Shaping a minibinder against ribonuclease VapC

The target, ribonuclease VapC: MNFLLDTNVLSEAQRPTPSARALAWLDAIDEDRVFLSVASIAELRRGVALLDEGRRRSALAAWLANDLPARFGGRILPIDQAVAERWGDLMAESRKTGTALSAMDGFFAATALARELTLVTRNVKDFAPFGVALLNPWED

The starting binder, 72 residues long: DSEDEIKRLVDAAFILLLYFRLPGSDGKDDPREVFASFWRAVKEVVEERGLDVDEAREVFRREFDRFFGDDD

Predicted starting complex, target first:
């Protein structure tokens, strides 16, 4: 089973809280089965850019530019033509059915569908209508 | 070996912290609250596995200071 990590861009009230369950899950899985999307890189870069200049911003920028790519390498997936086409289908489905799906969540769903990945997210109900395989390690 | 297990656990904690929490932040998170919440999760797993809590705290603190340390 191969996993795609959602980048959780939520309001303050909905941000993931740490849990021993989620931590134990992430520690126990084979990292070679864990994939990221370039959409996550975009979200992480935006988060760094919102920080004030300083040591914290510089350290996180270096982690994002060096550590994360060194760790995941070829497991950082592009938004290629297959993902883009699946994204278009999902966004049309969202509009036709009135089921909300943000553009960014659409890219995570499309990547998971196109690459047959299980999407790891706390926001299972946001993705469930779109037929994505889902796992929430924060809960059963 | 327990030292390696502690390091892997701390590394996983920082994936959760940096990957899942940072993108929604406006940079105004209180470092004390961040430390307390993530350390609590790490400590629970460390205790459940019978690992050395003091060693784990030192490893976690050292990595935490890399990203949230003062500029002093």
């Amino acid at each position: 089973m191969n996993f795609l990590l959602d980048t959780n861009v939520l309001s303050e009230a909905q941000r993931p809280t740490p849990s021993a369950r989620a931590l134990a899950w992430l520690d126990a899985i084979d990292e070679d089965r864990v994939f990221l999307s370039v959409a996550s890189i975009a979200e992480l870069r935006r988060g760094v850019a919102l920080l004030d200049e300083g040591r914290r911003r510089s350290a996180l920028a270096a982690w994002l530019a060096n550590d994360l790519p060194a760790r995941f390498g070829g497991r950082i997936l592009p938004i290629d033509q297959a993902v883009a086409e699946r994204w278009g289908d999902l966004m049309a489905e969202s509009r036709k059915t009135g089921t909300a799906l943000s553009a960014m969540d659409g890219f995570f769903a499309a990547t998971a569908l196109a690459r047959e990945l299980t999407l790891v997210t706390r926001n299972v109900k946001d993705f469930a209508p779109f037929g994505v395989a889902l796992l929430n390690p924060w809960e059963d | 070996d327990s030292e390696d297990e502690i390091k892997r656990l701390v590394d996983a904690a920082f994936i959760l912290l940096l990957y899942f929490r940072l993108p929604g932040s406006d940079g105004k998170d209180d470092p004390r609250e961040v430390f307390a919440s993530f350390w609590r999760a790490v400590k629970e797993v460390v205790e459940e596995r019978g690992l050395d809590v003091d060693e784990a705290r030192e490893v976690f603190r050292r990595e935490f200071d890399r990203f949230f340390g003062d500029d002093d």

The binder's first helix lies along a largely hydrophobic target surface that includes Leu23, Leu26, Leu44, Leu60 and Trp63. Its second helix covers target Pro18 and Ala20, while its third helix and tail reach target Asp67, Arg56 and Arg55. All structures and binding effects here are computed, not measured. Each round mutates the best binder so far, called the running best.

In round 1, the p.Phe20Met, p.Val42Pro and p.Phe68Leu variant is predicted to perform far worse than the starting design. Originally, Phe20 touches target Leu5, Pro16 and Trp138, Val42 meets target Leu23, and Phe68 meets target Arg56. The variant cannot be placed reliably, so its contacts are unknown. Proline may disrupt the second helix, but no mutation is tested alone.

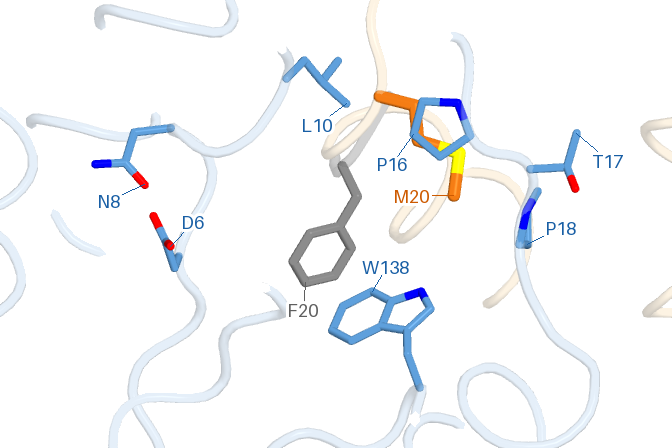
The p.Phe20Met site, with the old side chain gray, the new one orange, and target residues including Pro16 and Trp138 blue. Throughout, dashed lines are the polar contacts of just the one model drawn; the description keeps to bonds found in a majority of the models.

Round 2 brings p.Glu44Ile: no predicted change in binding. Both side chains rest against target Ala20 from the second helix, suggesting that this contact needs no charge. Glu44 stays.

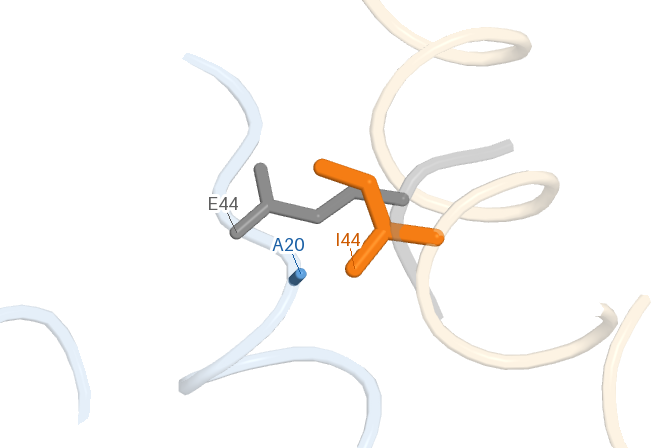
The p.Glu44Ile site with target Ala20.

With p.Leu16Phe in round 3, predicted binding improves greatly. This first-helix position keeps target Ala22, Leu23 and Leu26 and now reaches Trp138, so the larger ring probably fills this hydrophobic patch better in the current pose. Binder Arg21 also gains hydrogen bonds to target Arg15 and Pro16. The mutation is carried forward.

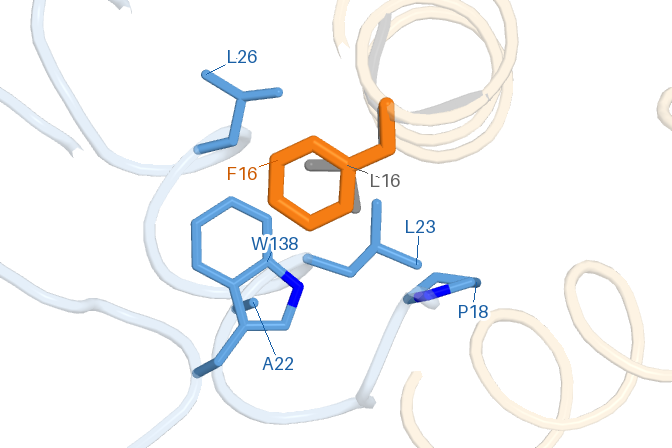
The p.Leu16Phe site with target Ala22, Leu23, Leu26 and Trp138.

In round 4, the p.Leu18Ile, p.Arg21Tyr and p.Glu48Arg variant is predicted to outperform the running best. Ile18 retains target Leu60 and Trp63, while Tyr21 and Arg48 only graze target Arg56 and Ala24, respectively. Removing Arg21 from beside the like-charged target Arg15 may relieve repulsion, although its hydrogen bonds go too. All three mutations are kept.

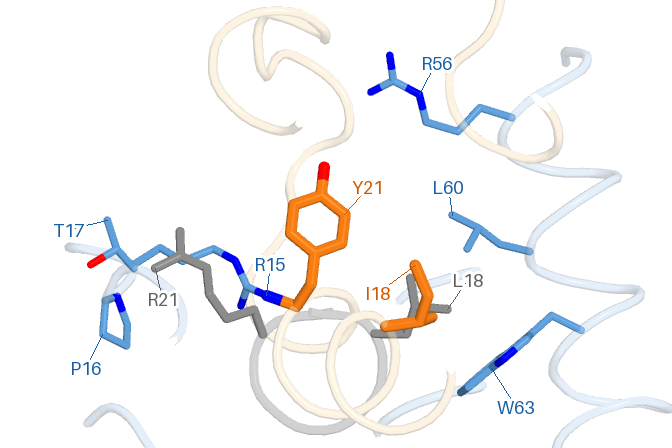
The p.Leu18Ile and p.Arg21Tyr sites with target Arg15, Arg56, Leu60 and Trp63.

Round 5 combines p.Pro23His, p.Ser25Glu and p.Ser37Val: a worse predicted binder. Position 23 trades target Leu44 for Val9, Glu25 forms a salt bridge with target Arg15, and Val37 settles against target Pro18. Binder Ile15 loses target Trp63 and Asp67, and such losses may outweigh the gains. The set is dropped.

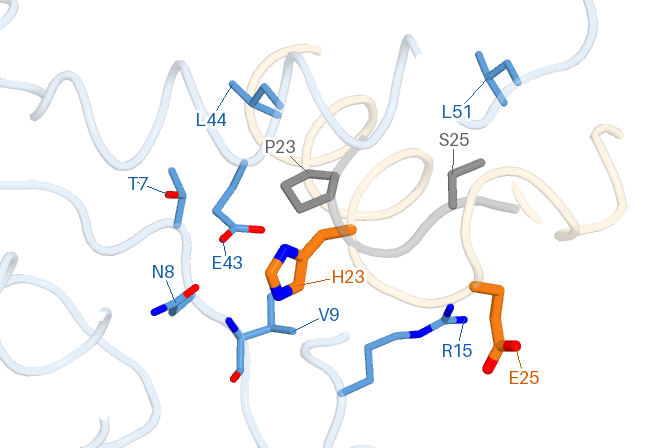
The p.Pro23His and p.Ser25Glu sites with target Val9, Arg15 and Leu44.

With p.Tyr19Ile, p.Pro23Ile and p.Gly69Pro in round 6, modelled binding improves and the binder shifts on the target. Position 19 gives up hydrogen bonds to target Leu5 and Ser40 and now sits against Thr7 and Leu10. Ile23 touches target Glu43 as well as Leu44, and Pro69 lies against target Arg55 and Arg56, where glycine only brushed Arg55. Removing a helical proline and stiffening the tail could both contribute. This becomes the running best.

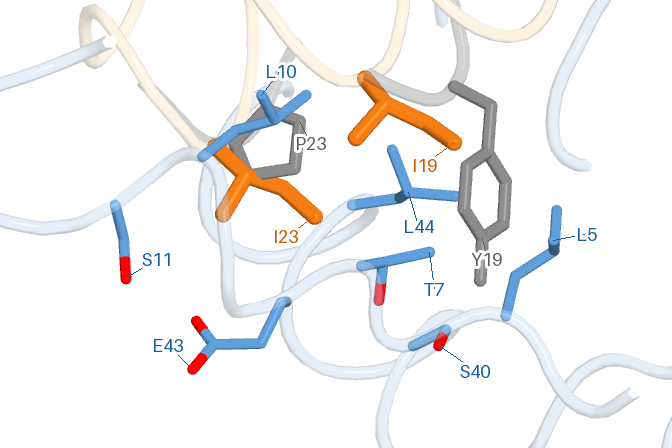
The p.Tyr19Ile and p.Pro23Ile sites with target Thr7, Leu10, Glu43 and Leu44.

In round 7, the p.Phe16Leu, p.Ile19Thr and p.Arg40Glu variant is predicted to perform on par with the running best. Leu16 loses target Ala22, Thr19 moves to target Leu44, and Glu40 gives up faint contact with target Thr17 and Pro18. Phe16, which no longer reaches target Trp138, may matter less in the shifted pose. Nothing is carried forward.

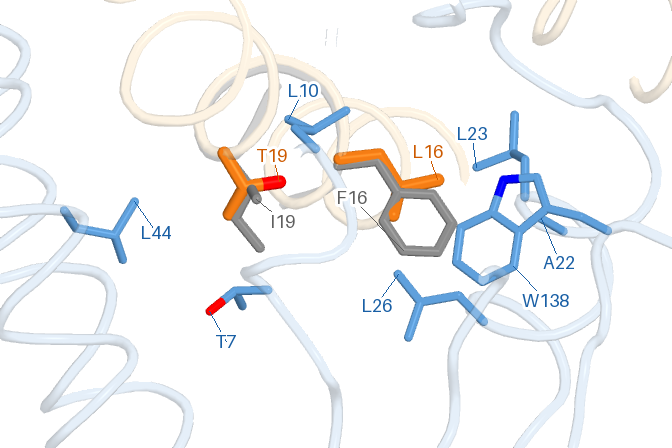
The p.Phe16Leu and p.Ile19Thr sites with target Thr7, Leu23, Leu26 and Leu44.

Round 8 tries p.Ile15Met: no change in computed binding. This first-helix residue keeps target Phe72 and exchanges Arg71 for Leu26, apparently an even trade. Ile15 stays.

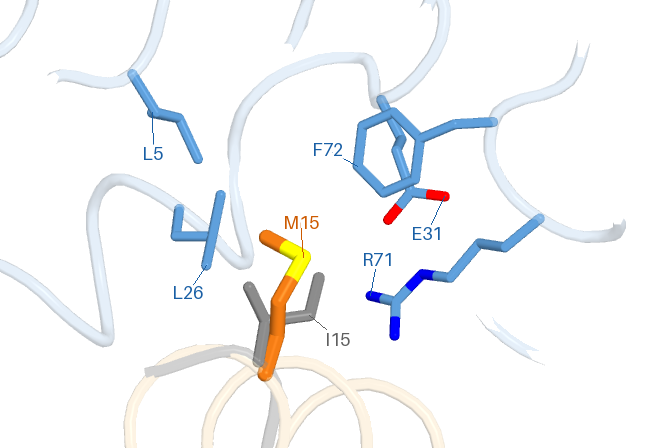
The p.Ile15Met site with target Leu26, Arg71 and Phe72.

With p.Leu22Gln, p.Asp70Asn and p.Asp72Leu in round 9, predicted binding weakens sharply. Leu22 nestles among target Leu44, Gly47, Val48 and Leu51, a nonpolar patch that probably suits an amide poorly; Gln22 merely skims target Arg56 and Leu60. Position 70 also loses its backbone hydrogen bond to target Arg55, while position 72 makes no lasting contact either way. All three are discarded.

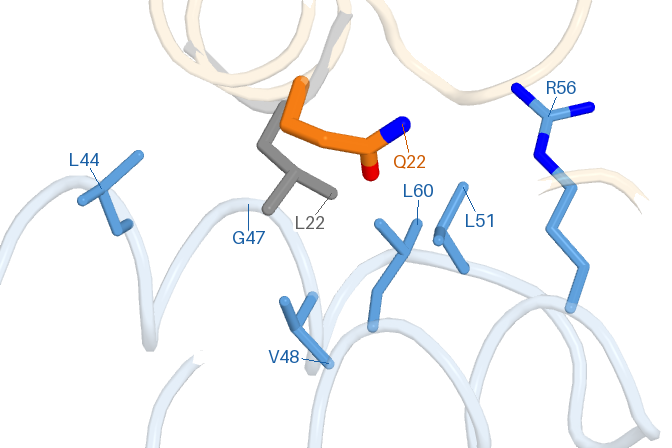
The p.Leu22Gln site with target Leu44, Gly47, Val48 and Leu51.

In round 10, the p.Ala13Trp, p.Phe16Leu and p.Arg66Asn variant is predicted to perform far worse than the running best, which stands. Trp13 adds target Asp27 to its Leu23 contact, Leu16 retains only target Leu26, and Asn66 loses the salt bridge to target Asp67. Since round 7 tolerates Leu16, crowding by tryptophan or the missing charge pair seems the likelier cause.

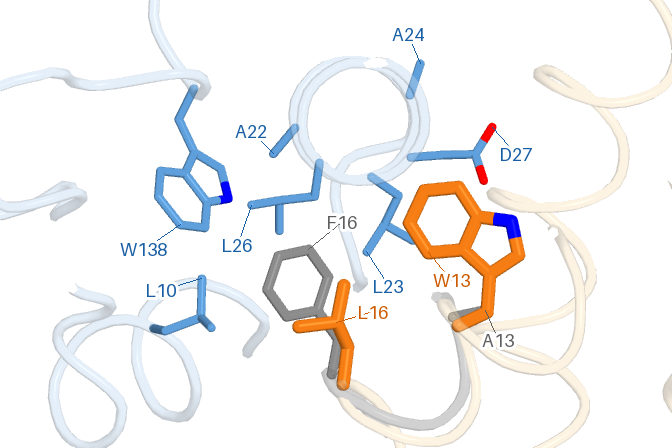
The p.Phe16Leu and p.Ala13Trp sites with target Leu23, Leu26 and Asp27.

Round 11 joins p.Ile18Leu, p.Ile19Leu and p.Ala41Ser: no expected change in binding. Leu18 keeps target Trp63 but loses Leu60, and Leu19 swaps target Leu10 for Leu44. Ser41 leaves target Pro18 for Ala20 and a hydrogen bond to the Ser19 backbone. Gains and losses seem to cancel, and none of the mutations is kept.

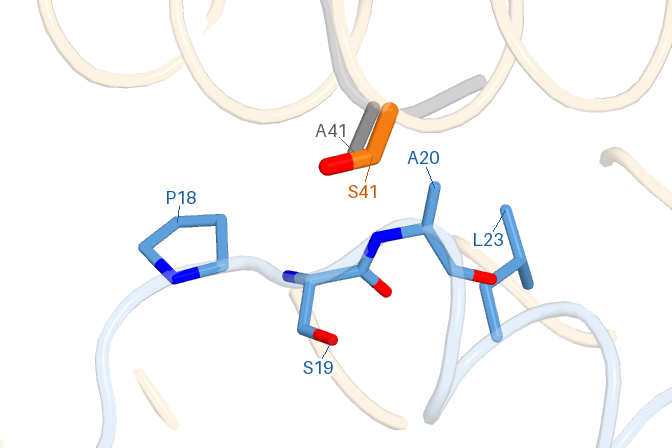
The p.Ala41Ser site with target Pro18, Ser19 and Ala20.

With p.Ile15Phe, p.Asp26Gly and p.Ser37Leu in round 12, predicted binding holds steady. Phe15 adds target Leu5 and Leu68, and position 37 remains on target Pro18. In the binder's loop, Gly26 forfeits a salt bridge to target Arg46, which may offset the ring's wider reach. The running best is unchanged.

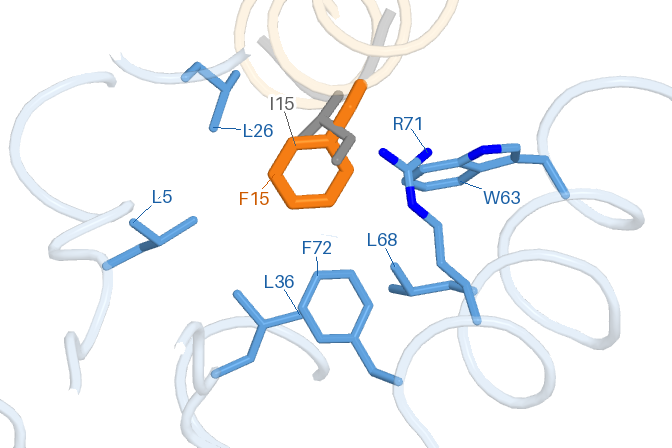
The p.Ile15Phe site with target Leu5, Leu68, Arg71 and Phe72.

In round 13, the p.Tyr21Glu, p.Val45Ala and p.Asp70Glu variant is predicted to perform far worse than the running best. In the shifted pose, Tyr21 lies against target Leu51, Arg56 and Leu60 and hydrogen-bonds to Arg56; Glu21 offers only a salt bridge to that arginine. Ala45 loses target Ala20, while Glu70 keeps the backbone bond to target Arg55. Lost nonpolar contact is a plausible cause, and the variant is set aside.

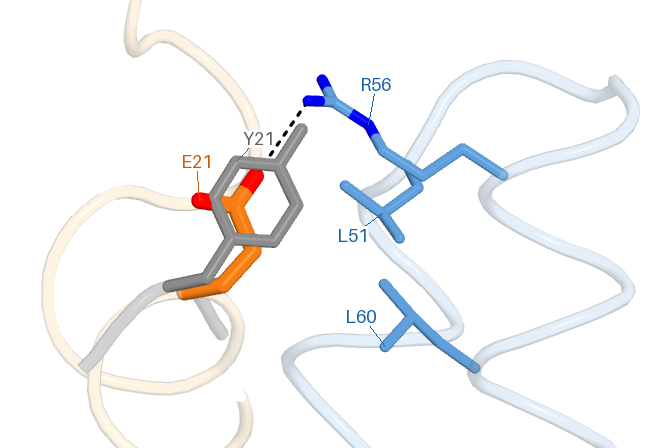
The p.Tyr21Glu site with target Leu51, Arg56 and Leu60.

Round 14 introduces p.Ile15Pro, p.Phe16Leu and p.Phe67Lys: a worse binder by prediction. Pro15 loses target Phe72, Leu16 loses target Ala22 and Leu23, and Lys67 keeps target Trp63 but loses Ala59 and Leu60. Proline may strain the first helix, and lysine probably covers a hydrophobic surface less well than a ring. None is retained.

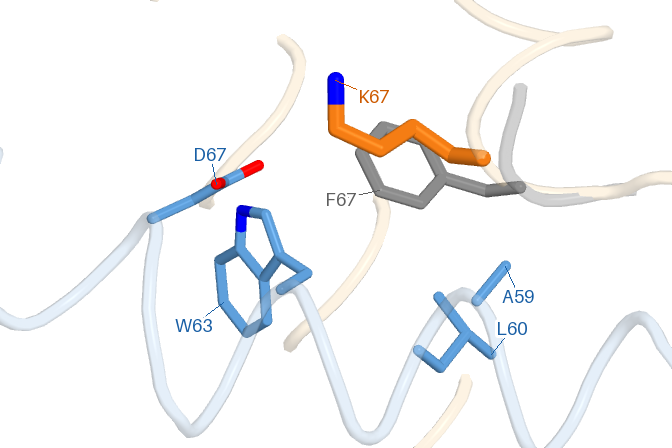
The p.Phe67Lys site with target Ala59, Leu60 and Trp63.

With p.Phe16Leu, p.Ile18Leu and p.Ile19Phe in round 15, modelled binding holds steady. Leu16 loses target Ala22, and position 18 keeps its partners. Phe19 leaves target Leu10 but reaches Leu36, Leu44, Trp63 and Leu68. The broader contact brings no net gain, perhaps because binder Ile15 and Leu22 also lose partners. The running best stands.

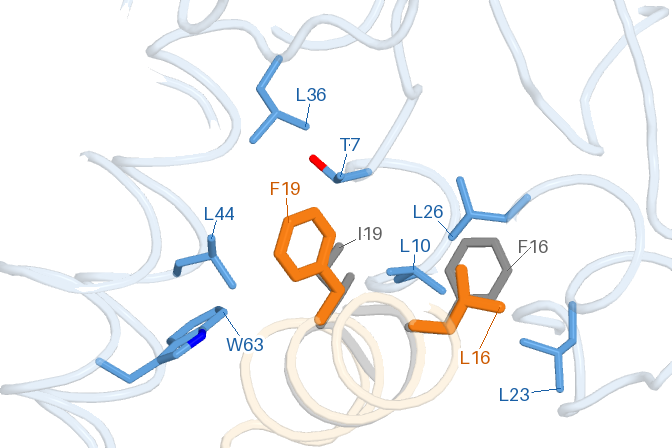
The p.Ile19Phe and p.Phe16Leu sites with target Leu23, Leu36, Leu44 and Trp63.

In round 16, the p.Tyr21Arg, p.Ala41Val and p.Asp70Glu variant is predicted to perform far worse than the running best and is dropped. Val41 extends from target Pro18 to Ser19, Ala20 and Leu23. However, Arg21 abandons the tyrosine's contacts and sits near target Arg15, where repulsion is likely, and Glu70 lets go of target Arg55.

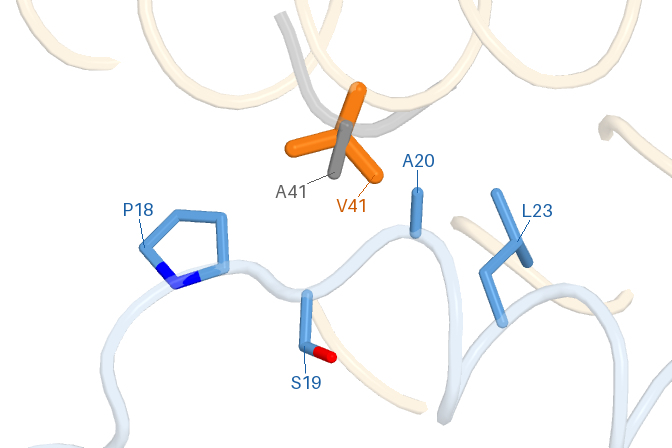
The p.Ala41Val site with target Pro18, Ser19, Ala20 and Leu23.

The overall best is the round 6 design, carrying p.Leu16Phe, p.Leu18Ile, p.Tyr19Ile, p.Arg21Tyr, p.Pro23Ile, p.Glu48Arg and p.Gly69Pro. It is predicted to bind far better than the start, with a confidently modelled interface.

Its sequence: DSEDEIKRLVDAAFIFLIIFYLIGSDGKDDPREVFASFWRAVKEVVERRGLDVDEAREVFRREFDRFFPDDD

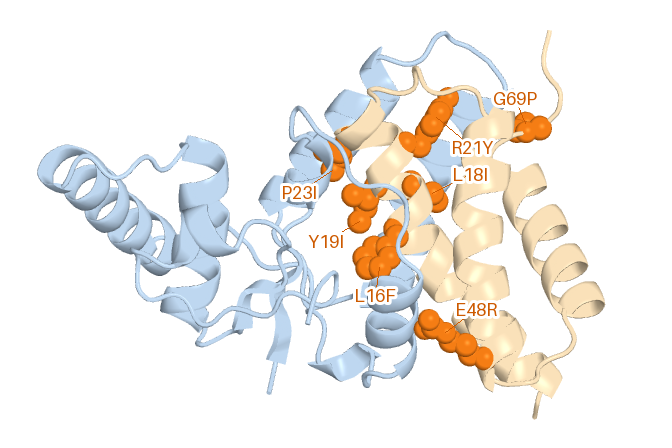
The final complex, with the target pale blue, the binder pale orange and the side chains changed from the start as orange spheres.

The predictions favor a hydrophobic face on the binder's first helix: Phe16 against target Leu23 and Leu26, Ile18 against target Leu60 and Trp63, and Leu22 and Ile23 around target Leu44. Only Phe16 shows a benefit in isolation, and leucine can replace it in some later combinations. Binder positions 15 and 19 accept several side chains, with no evident reward for bulk. Around this face, the favored binder has Tyr21 beside target Arg56, Val45 on target Ala20, Phe67 on target Leu60, Arg66 paired with target Asp67, and Pro69 and Asp70 at target Arg55.

The predictions disfavor a charge at binder position 21 or 67, a polar residue at 22, bulk at 13, proline at helical positions 15 and 42, and replacement of Arg66 or Asp70. Each of these cautions is inferred from mutations made in groups, so their individual costs remain uncertain.